Changing a nanobody against a bacterial DUF4926 protein

Our target is a bacterial DUF4926 domain-containing protein: MSYPKVYADFHNADLKGRLRLNCVGTMEDLSRLHIKLSDGQPLTLYSEELEVDGVVQYSDEESLWVALIDWDAIREVEEAVTYLHA

Our starting nanobody, numbered sequentially along its chain, is: QVQLVESGGGSVQAGGSLRLSCAASGSISDFLAMAWFRQAPGKGREGVAVIGWTTRYADAVKGRFTISQDNAKNTLYLQMNSLKPEDTAMYYCAASKTPLGSNLKILYLLIDYWGQGTQVTVSS

This is the structural model for those sequences.
């Protein structure tokens, strides 16, 4: 099953290890894909060479959306040569 | 602003022991994990040991190396026993705002701060 791919900065995690979905690249992807975040929504989170599936949650502590991920499930995506044609 | 400073490296004969230390300064409360990496000449930087939500070791060092942390001193340690010539490398302290998972091959991409390194040389 293929989830929508949305950028997330994997260094931008809260103290529970959830990725904050507040980066500019994240907002651009959500807008382009016409996604409105909601609790329990599955997404594929990506950053450069890394991907992981996650589940959207609202963080009451920080009043922002986050994605719960399994840090052991992060996969390295070999950048396809077609993306690096320059 | 965070700085990591390693010490305790040196030369030792095979079978010997060394203890590396890493002093962390600055605001370290955001870190969820710390780690030791090493880089031999001509090779990539590889993960050696991680401490955070869980403790993990590279297969090559299991049973010989022990990672530990002293929160009162903001200090990370690596006890290295039964050293082998193939352990010769520059050893780096690392810290991350992430928990760092079990796939040591990709963890270098998740490190926020690196130390300058301390050399360990193991002669046969």
């Amino acid at each position: 099953m293929s989830y929508p791919k949305v950028y997330a900065d994997f260094h931008n995690a809260d103290l529970k290890g959830r990725l904050r979905l507040n980066c500019v690249g994240t907002m651009e992807d959500l807008s382009r894909l016409h996604i409105k975040l909601s609790d329990g929504q599955p997404l594929t989170l990506y950053s450069e060479e890394l991907e992981v599936d996650g589940v959207v949650q609202y963080s009451d502590e920080e009043s922002l959306w986050v994605a719960l991920i399994d840090w052991d499930a992060i996969r390295e995506v070999e950048e396809a040569v077609t993306y690096l044609h320059a | 602003q965070v700085q990591l400073v390693e010490s305790g490296g040196g030369s030792v004969q095979a079978g010997g022991s060394l203890r590396l230390s890493c002093a962390a300064s600055g605001s370290i409360s955001d870190f969820l994990a710390m780690a030791w990496f090493r880089q031999a000449p001509g090779k990539g930087r590889e993960g050696v040991a991680v401490i955070g939500w869980t403790t993990r070791y590279a297969d090559a060092v299991k049973g010989r190396f022990t990672i530990s942390q002293d929160n009162a001193k903001n200090t990370l340690y690596l006890q290295m026993n039964s050293l082998k010539p193939e352990d010769t490398a520059m050893y780096y302290c690392a810290a991350s705002k992430t928990p760092l998972g079990s796939n040591l091959k990709i963890l270098y991409l998740l490190i926020d701060y690196w130390g300058q390194g301390t050399q360990v040389t193991v002669s046969s």

The structures and the changes in binding all come from computation, and none is measured.

We begin with L32->K and G101->Q. L32, in CDR1, rests against the target's L15, while G101, in CDR3, grazes its W71 and D72. Given these changes, binding is predicted to drop sharply. The model cannot place this variant reliably. Lysine may suit a leucine neighbour poorly, or glutamine may need more room than glycine leaves. The starting design remains our baseline.

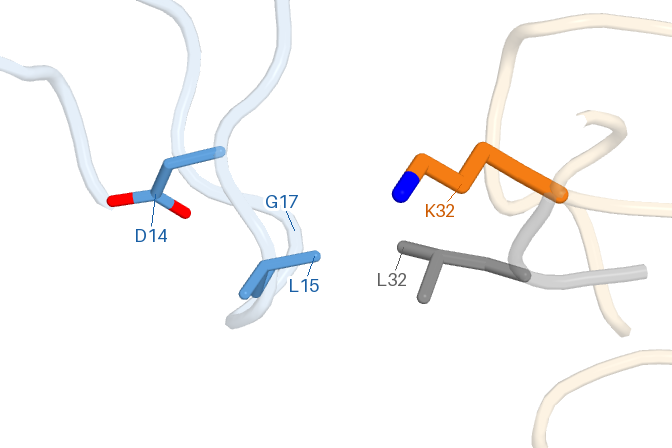
L32->K near the target's D14, L15 and G17, with the old side chain gray, the new one orange and target residues blue. These views use one predicted model apiece and draw its polar contacts as dashes; the description keeps to bonds found in a majority of the models.

Next comes L109->R in CDR3. The leucine lies against the target's E49 and L50, and its backbone hydrogen-bonds to H11. The prediction is essentially no change from the baseline, which we keep. Arginine preserves those contacts and adds salt bridges to the target's E49 and E76. Perhaps the bridges only repay the cost of taking water away from the charges.

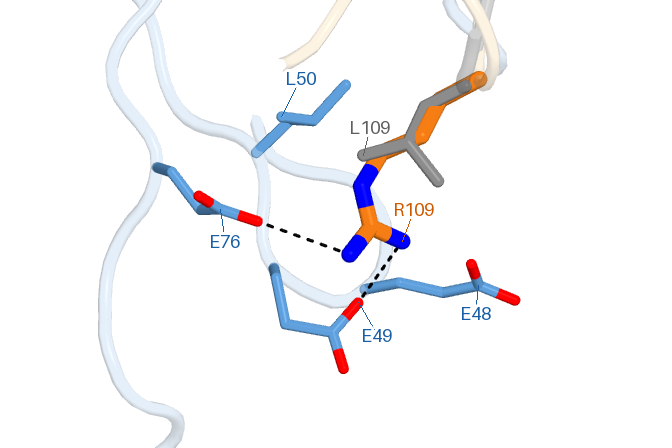
L109->R with the target's E49, L50 and E76.

Now take I111->A with D112->F. Both CDR3 residues meet the target's H11, the isoleucine lightly and the aspartate through a hydrogen bond. On evaluation, this variant is expected to bind much more weakly than the baseline. A111 still brushes H11, F112 leans on it, and the binder's T98 and L110 gain contacts with it too. These may not make up for the lost aspartate bond, though shrinking I111 could also unsettle the loop.

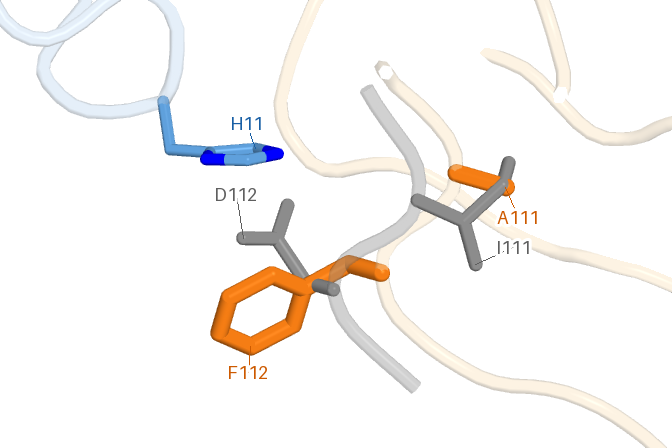
I111->A and D112->F beside the target's H11.

We turn to K97->L and L109->A. K97, early in CDR3, skims the target's H11 and A13, and L109 covers its E49 and L50. Carrying both changes, the nanobody is probably a weaker binder than the baseline. L97 only skims H11, and A109 keeps its backbone bond to H11 but reaches neither E49 nor L50. Since arginine is tolerated at 109, length may be what counts there, although the change at 97 could share the blame.

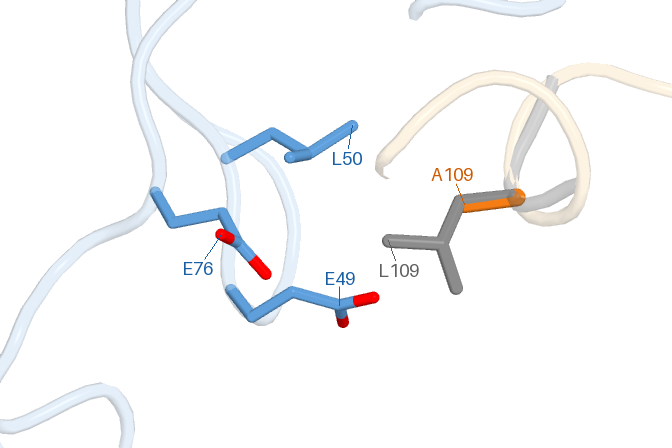
L109->A with the target's E49, L50 and E76.

Consider L32->M with N103->G. L32 sits against the target's L15, and N103, in CDR3, just reaches its I74. Once these changes are in place, the modelled binder holds the target far more loosely. Methionine makes only glancing contact with D14, L15 and G17, and glycine has no lasting contact. A poorer fit against L15 and a floppier CDR3 are both plausible causes.

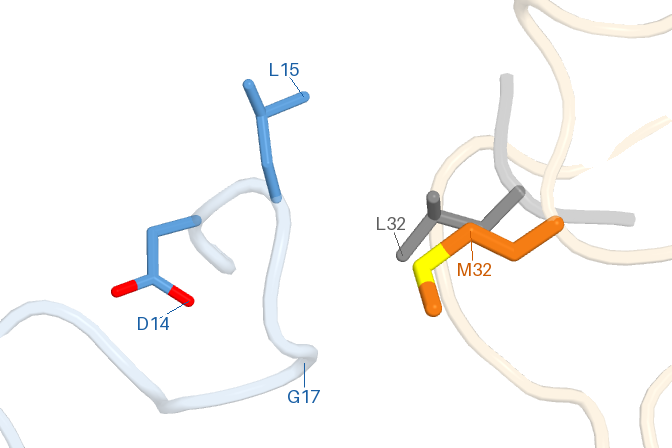
L32->M near the target's D14, L15 and G17.

Our next variant combines S29->R, L32->V and G101->R. In CDR1, S29 brushes the target's L15 and L32 lies against it, while G101 skirts W71 and D72. Predicted binding falls steeply with this trio. No dependable bound structure emerges. Valine may be too short for L15, or either arginine too bulky, and we cannot separate these effects.

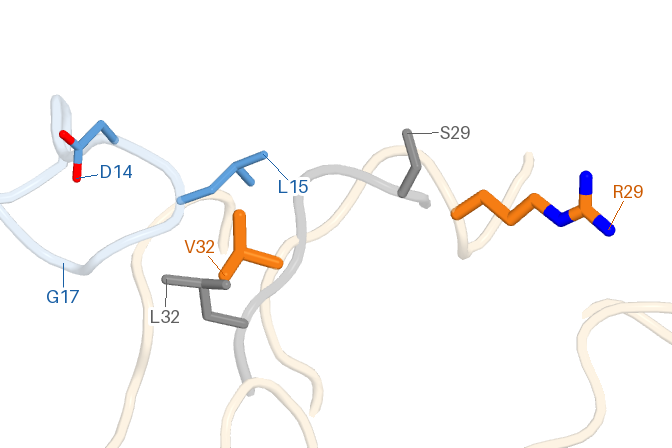
S29->R and L32->V near the target's D14, L15 and G17.

Then we have T54->N and I106->R. T54, in CDR2, has no regular contact with the target, whereas I106, in CDR3, touches its L50, I74 and E76. Here the prediction is an improvement, and both changes enter the baseline. N54 stays out of contact. R106 lies along E76, with a salt bridge and a backbone hydrogen bond to it, and the binder's L104 takes up contact with L50, I74 and E76. The binder's P99 loses the target's G17, and L110 loses F10. The likely advantage is that arginine answers the acid while leucine covers the hydrophobic patch, though neither change is tested alone.

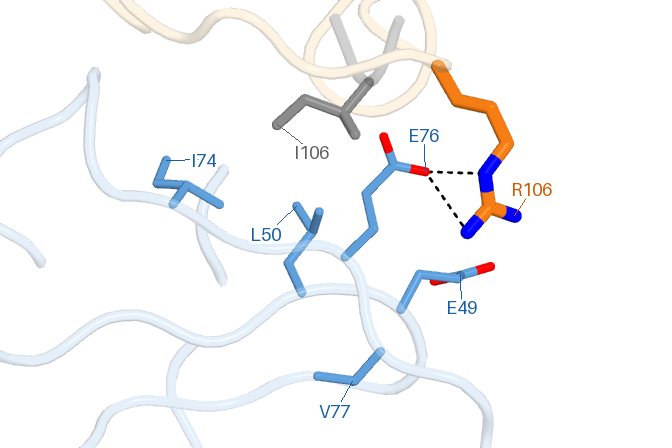
I106->R with the target's L50, I74 and E76.

Now we try T98->K, at a CDR3 threonine that sits against the target's W71. This variant is computed to bind far more weakly than the baseline. Its position on the target becomes uncertain. A long, charged side chain probably fits badly in the space beside the tryptophan ring.

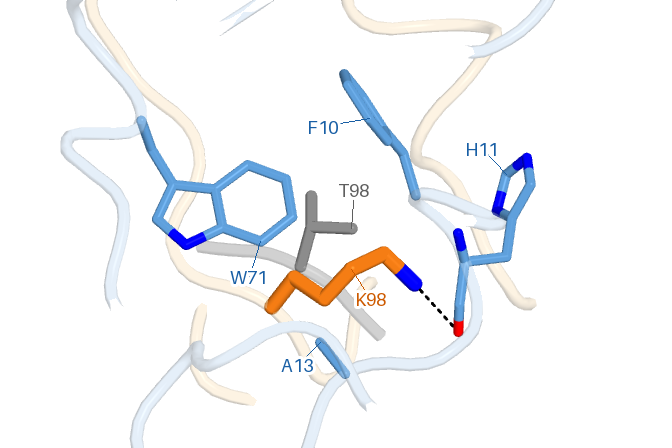
T98->K among the target's F10, H11, A13 and W71.

At the same position, T98->V again replaces the threonine touching the target's W71. With valine, the nanobody is probably a stronger binder, and this becomes the baseline. V98 contacts both H11 and W71. The binder's W53 also reaches W71 and S102 gains a hydrogen bond to D72, although L104 loses the target's L50. Valine keeps threonine's branched shape but has a methyl for its hydroxyl, so this site seems to favor something compact and nonpolar.

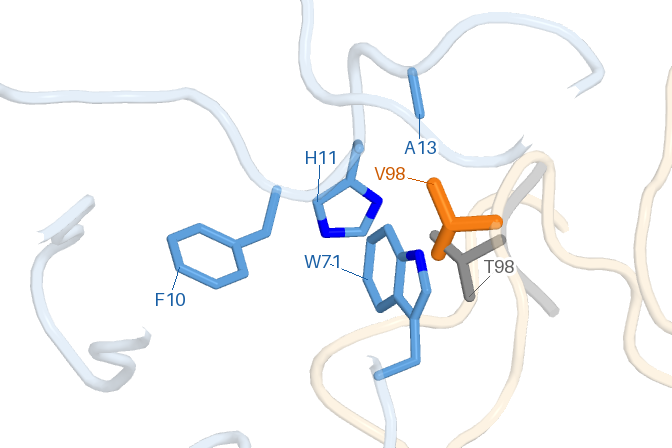
T98->V among the target's F10, H11, A13 and W71.

Next is G101->R alone, where glycine lightly touches the target's W71 and D72. Once arginine is there, the binder is predicted to hold the target more loosely. R101 presses against both residues and forms a salt bridge with D72, and R106 adds contact with E76. But the binder's S102 loses its hydrogen bonds to D72, and W53 leaves W71. The new bridge appears to displace interactions worth more than itself.

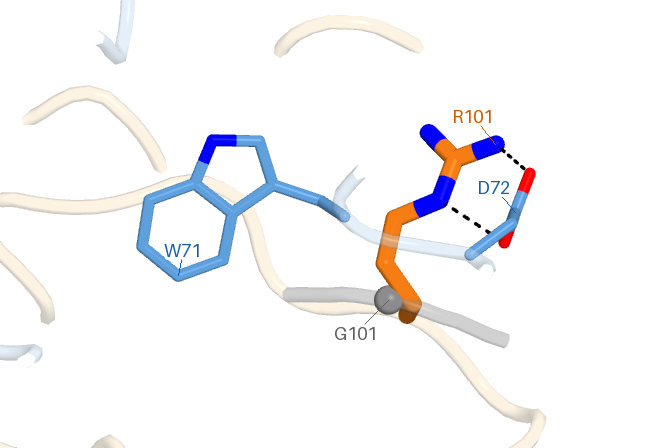
G101->R beside the target's W71 and D72.

We move to L104->K with R106->N. L104 lies against the target's I74 and E76, and R106 holds E76 by a salt bridge and a backbone bond. Given this pair, modelled binding drops a long way. K104 makes no consistent contact, while N106 touches E76 and hydrogen-bonds to the backbone of I74. The binder's W53, N103 and K105 also lose contacts. Giving up hydrophobic cover and a charge pair together probably loosens this stretch of CDR3.

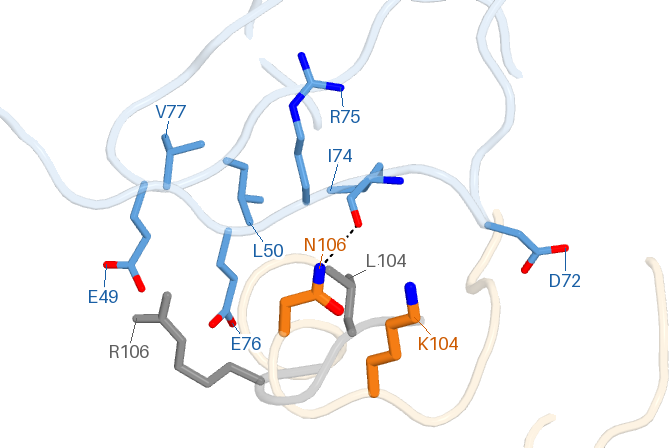
L104->K and R106->N near the target's L50, I74 and E76.

Now consider G101->W with R106->P, replacing the glycine near the target's W71 and D72 and the arginine paired with its E76. The computed result is a large step back from the baseline. We get no trustworthy picture of the complex. Tryptophan may crowd the loop, and proline has neither a charge nor a backbone NH to offer E76.

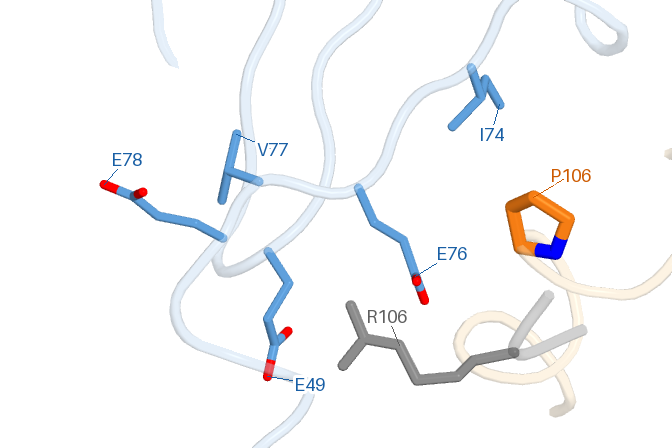
R106->P near the target's I74, E76 and V77.

Next door, K105->R changes a CDR3 residue whose backbone hydrogen-bonds to the target's E76. This variant is expected to bind about as strongly as the baseline, so we keep lysine. Arginine makes the same bond and nothing more. Because the contact runs through the main chain, exchanging these basic side chains probably matters little.

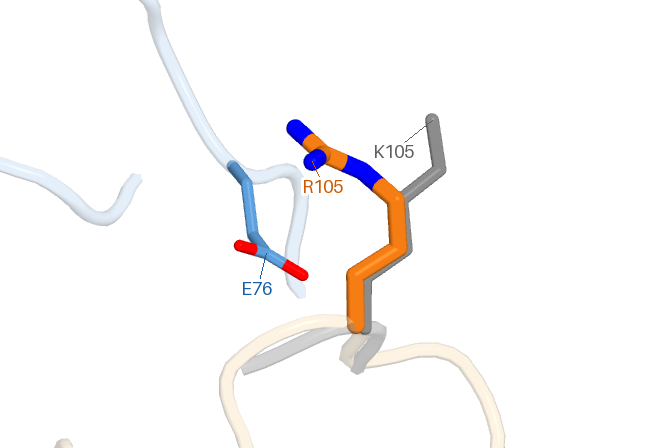
K105->R beside the target's E76.

We next combine S29->T, D30->G and G101->P. The two CDR1 residues have no stable contact with the target, and G101 grazes its W71 and D72. Carrying all three, the nanobody is probably a stronger binder, and it becomes the baseline. T29 and G30 stay clear, and P101 touches as lightly as glycine. Elsewhere, the binder's P99 regains the target's G17, and L104 and L110 meet L50, while W53 loses W71 and N103 loses contacts with D72 and I74. Proline may stiffen CDR3 in a useful shape, but the contacts do not tell us which change helps.

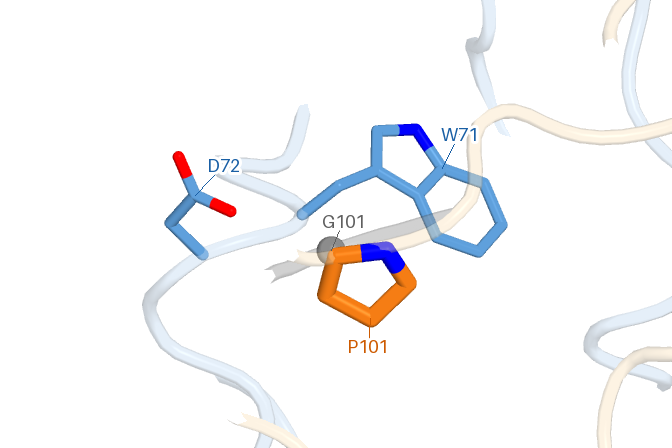
G101->P beside the target's W71 and D72.

Now come L104->D, L109->F and L110->I. All three CDR3 leucines touch the target's L50. L104 also meets I74 and E76, L109 meets E49 and H11, and L110 meets W71. Once all are replaced, the binder is predicted to hold the target much more loosely. The model finds no reliable docking arrangement. Aspartate could be repelled by E76, and the other changes may spoil the fit around L50.

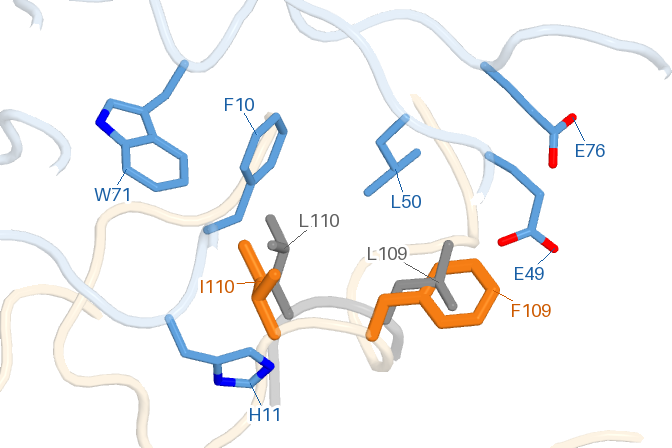
L109->F and L110->I near the target's H11, E49, L50 and W71.

Another combination is L104->N, R106->N and L110->Y. L104 covers the target's L50, I74 and E76, R106 pairs with E76, and L110 rests on L50 and W71. With these changes, predicted binding falls heavily. N104 slips out of contact, and N106 hydrogen-bonds to E76 without a salt bridge. Y110 touches L50, W71 and I74, and the binder's K105 trades its bond to E76 for one to the backbone of I74. The losses at 104 and 106 are a plausible cause, so we cannot judge tyrosine on its own.

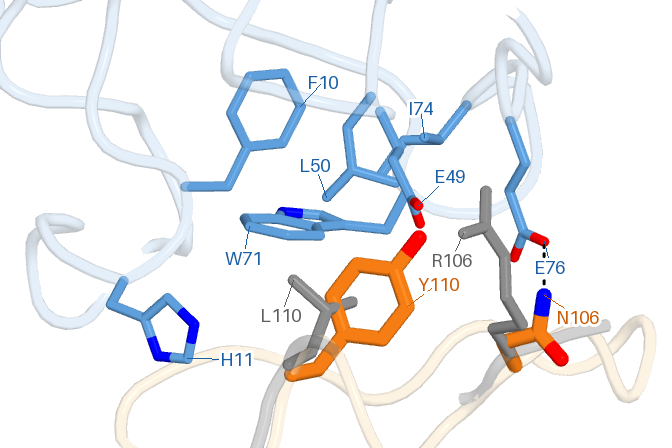
R106->N and L110->Y near the target's L50, W71, I74 and E76.

The best design overall carries S29->T, D30->G, T54->N, T98->V, G101->P and I106->R. It has a confidently modelled interface and is predicted to bind far better than the start. Its sequence is: QVQLVESGGGSVQAGGSLRLSCAASGSITGFLAMAWFRQAPGKGREGVAVIGWNTRYADAVKGRFTISQDNAKNTLYLQMNSLKPEDTAMYYCAASKVPLPSNLKRLYLLIDYWGQGTQVTVSS

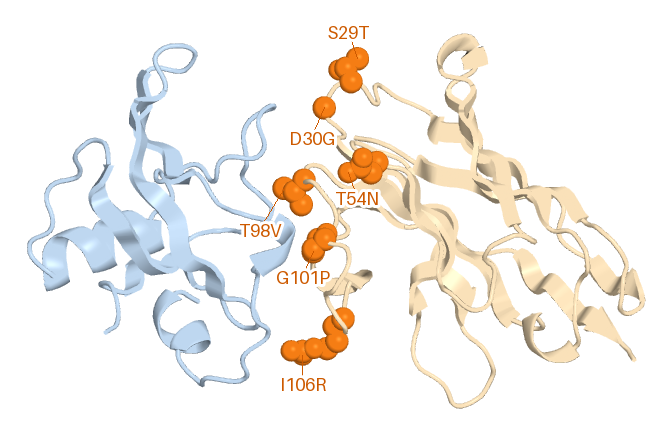
The final complex, with the target pale blue, the binder pale orange and the side chains that differ from the start as orange spheres.

So what does this target want? The predictions favor a CDR3 that covers its hydrophobic residues and bonds to the polar ones around them. The clearest preference is a compact, nonpolar side chain at binder position 98, against the target's H11 and W71. The best design also has P99 on G17 and W71, leucines at 104 and 110 around L50, and a long side chain at 109, where leucine and arginine do about equally well. Outside CDR3, L32 meets the target's L15, and W53 meets K16 and G17.

On the polar side, the predictions favor keeping R106 paired with the target's E76, S102 bonded to D72 and D112 bonded to H11, while lysine or arginine serves at 105. Position 101 does best in designs with proline or glycine. The things to avoid are lysine at 98 and arginine at 101 and, on evidence from combined changes only, other large residues at 101, polar residues at 104 and replacements for L32. An extra salt bridge is not enough to improve predicted binding, particularly when existing hydrogen bonds are lost to make it.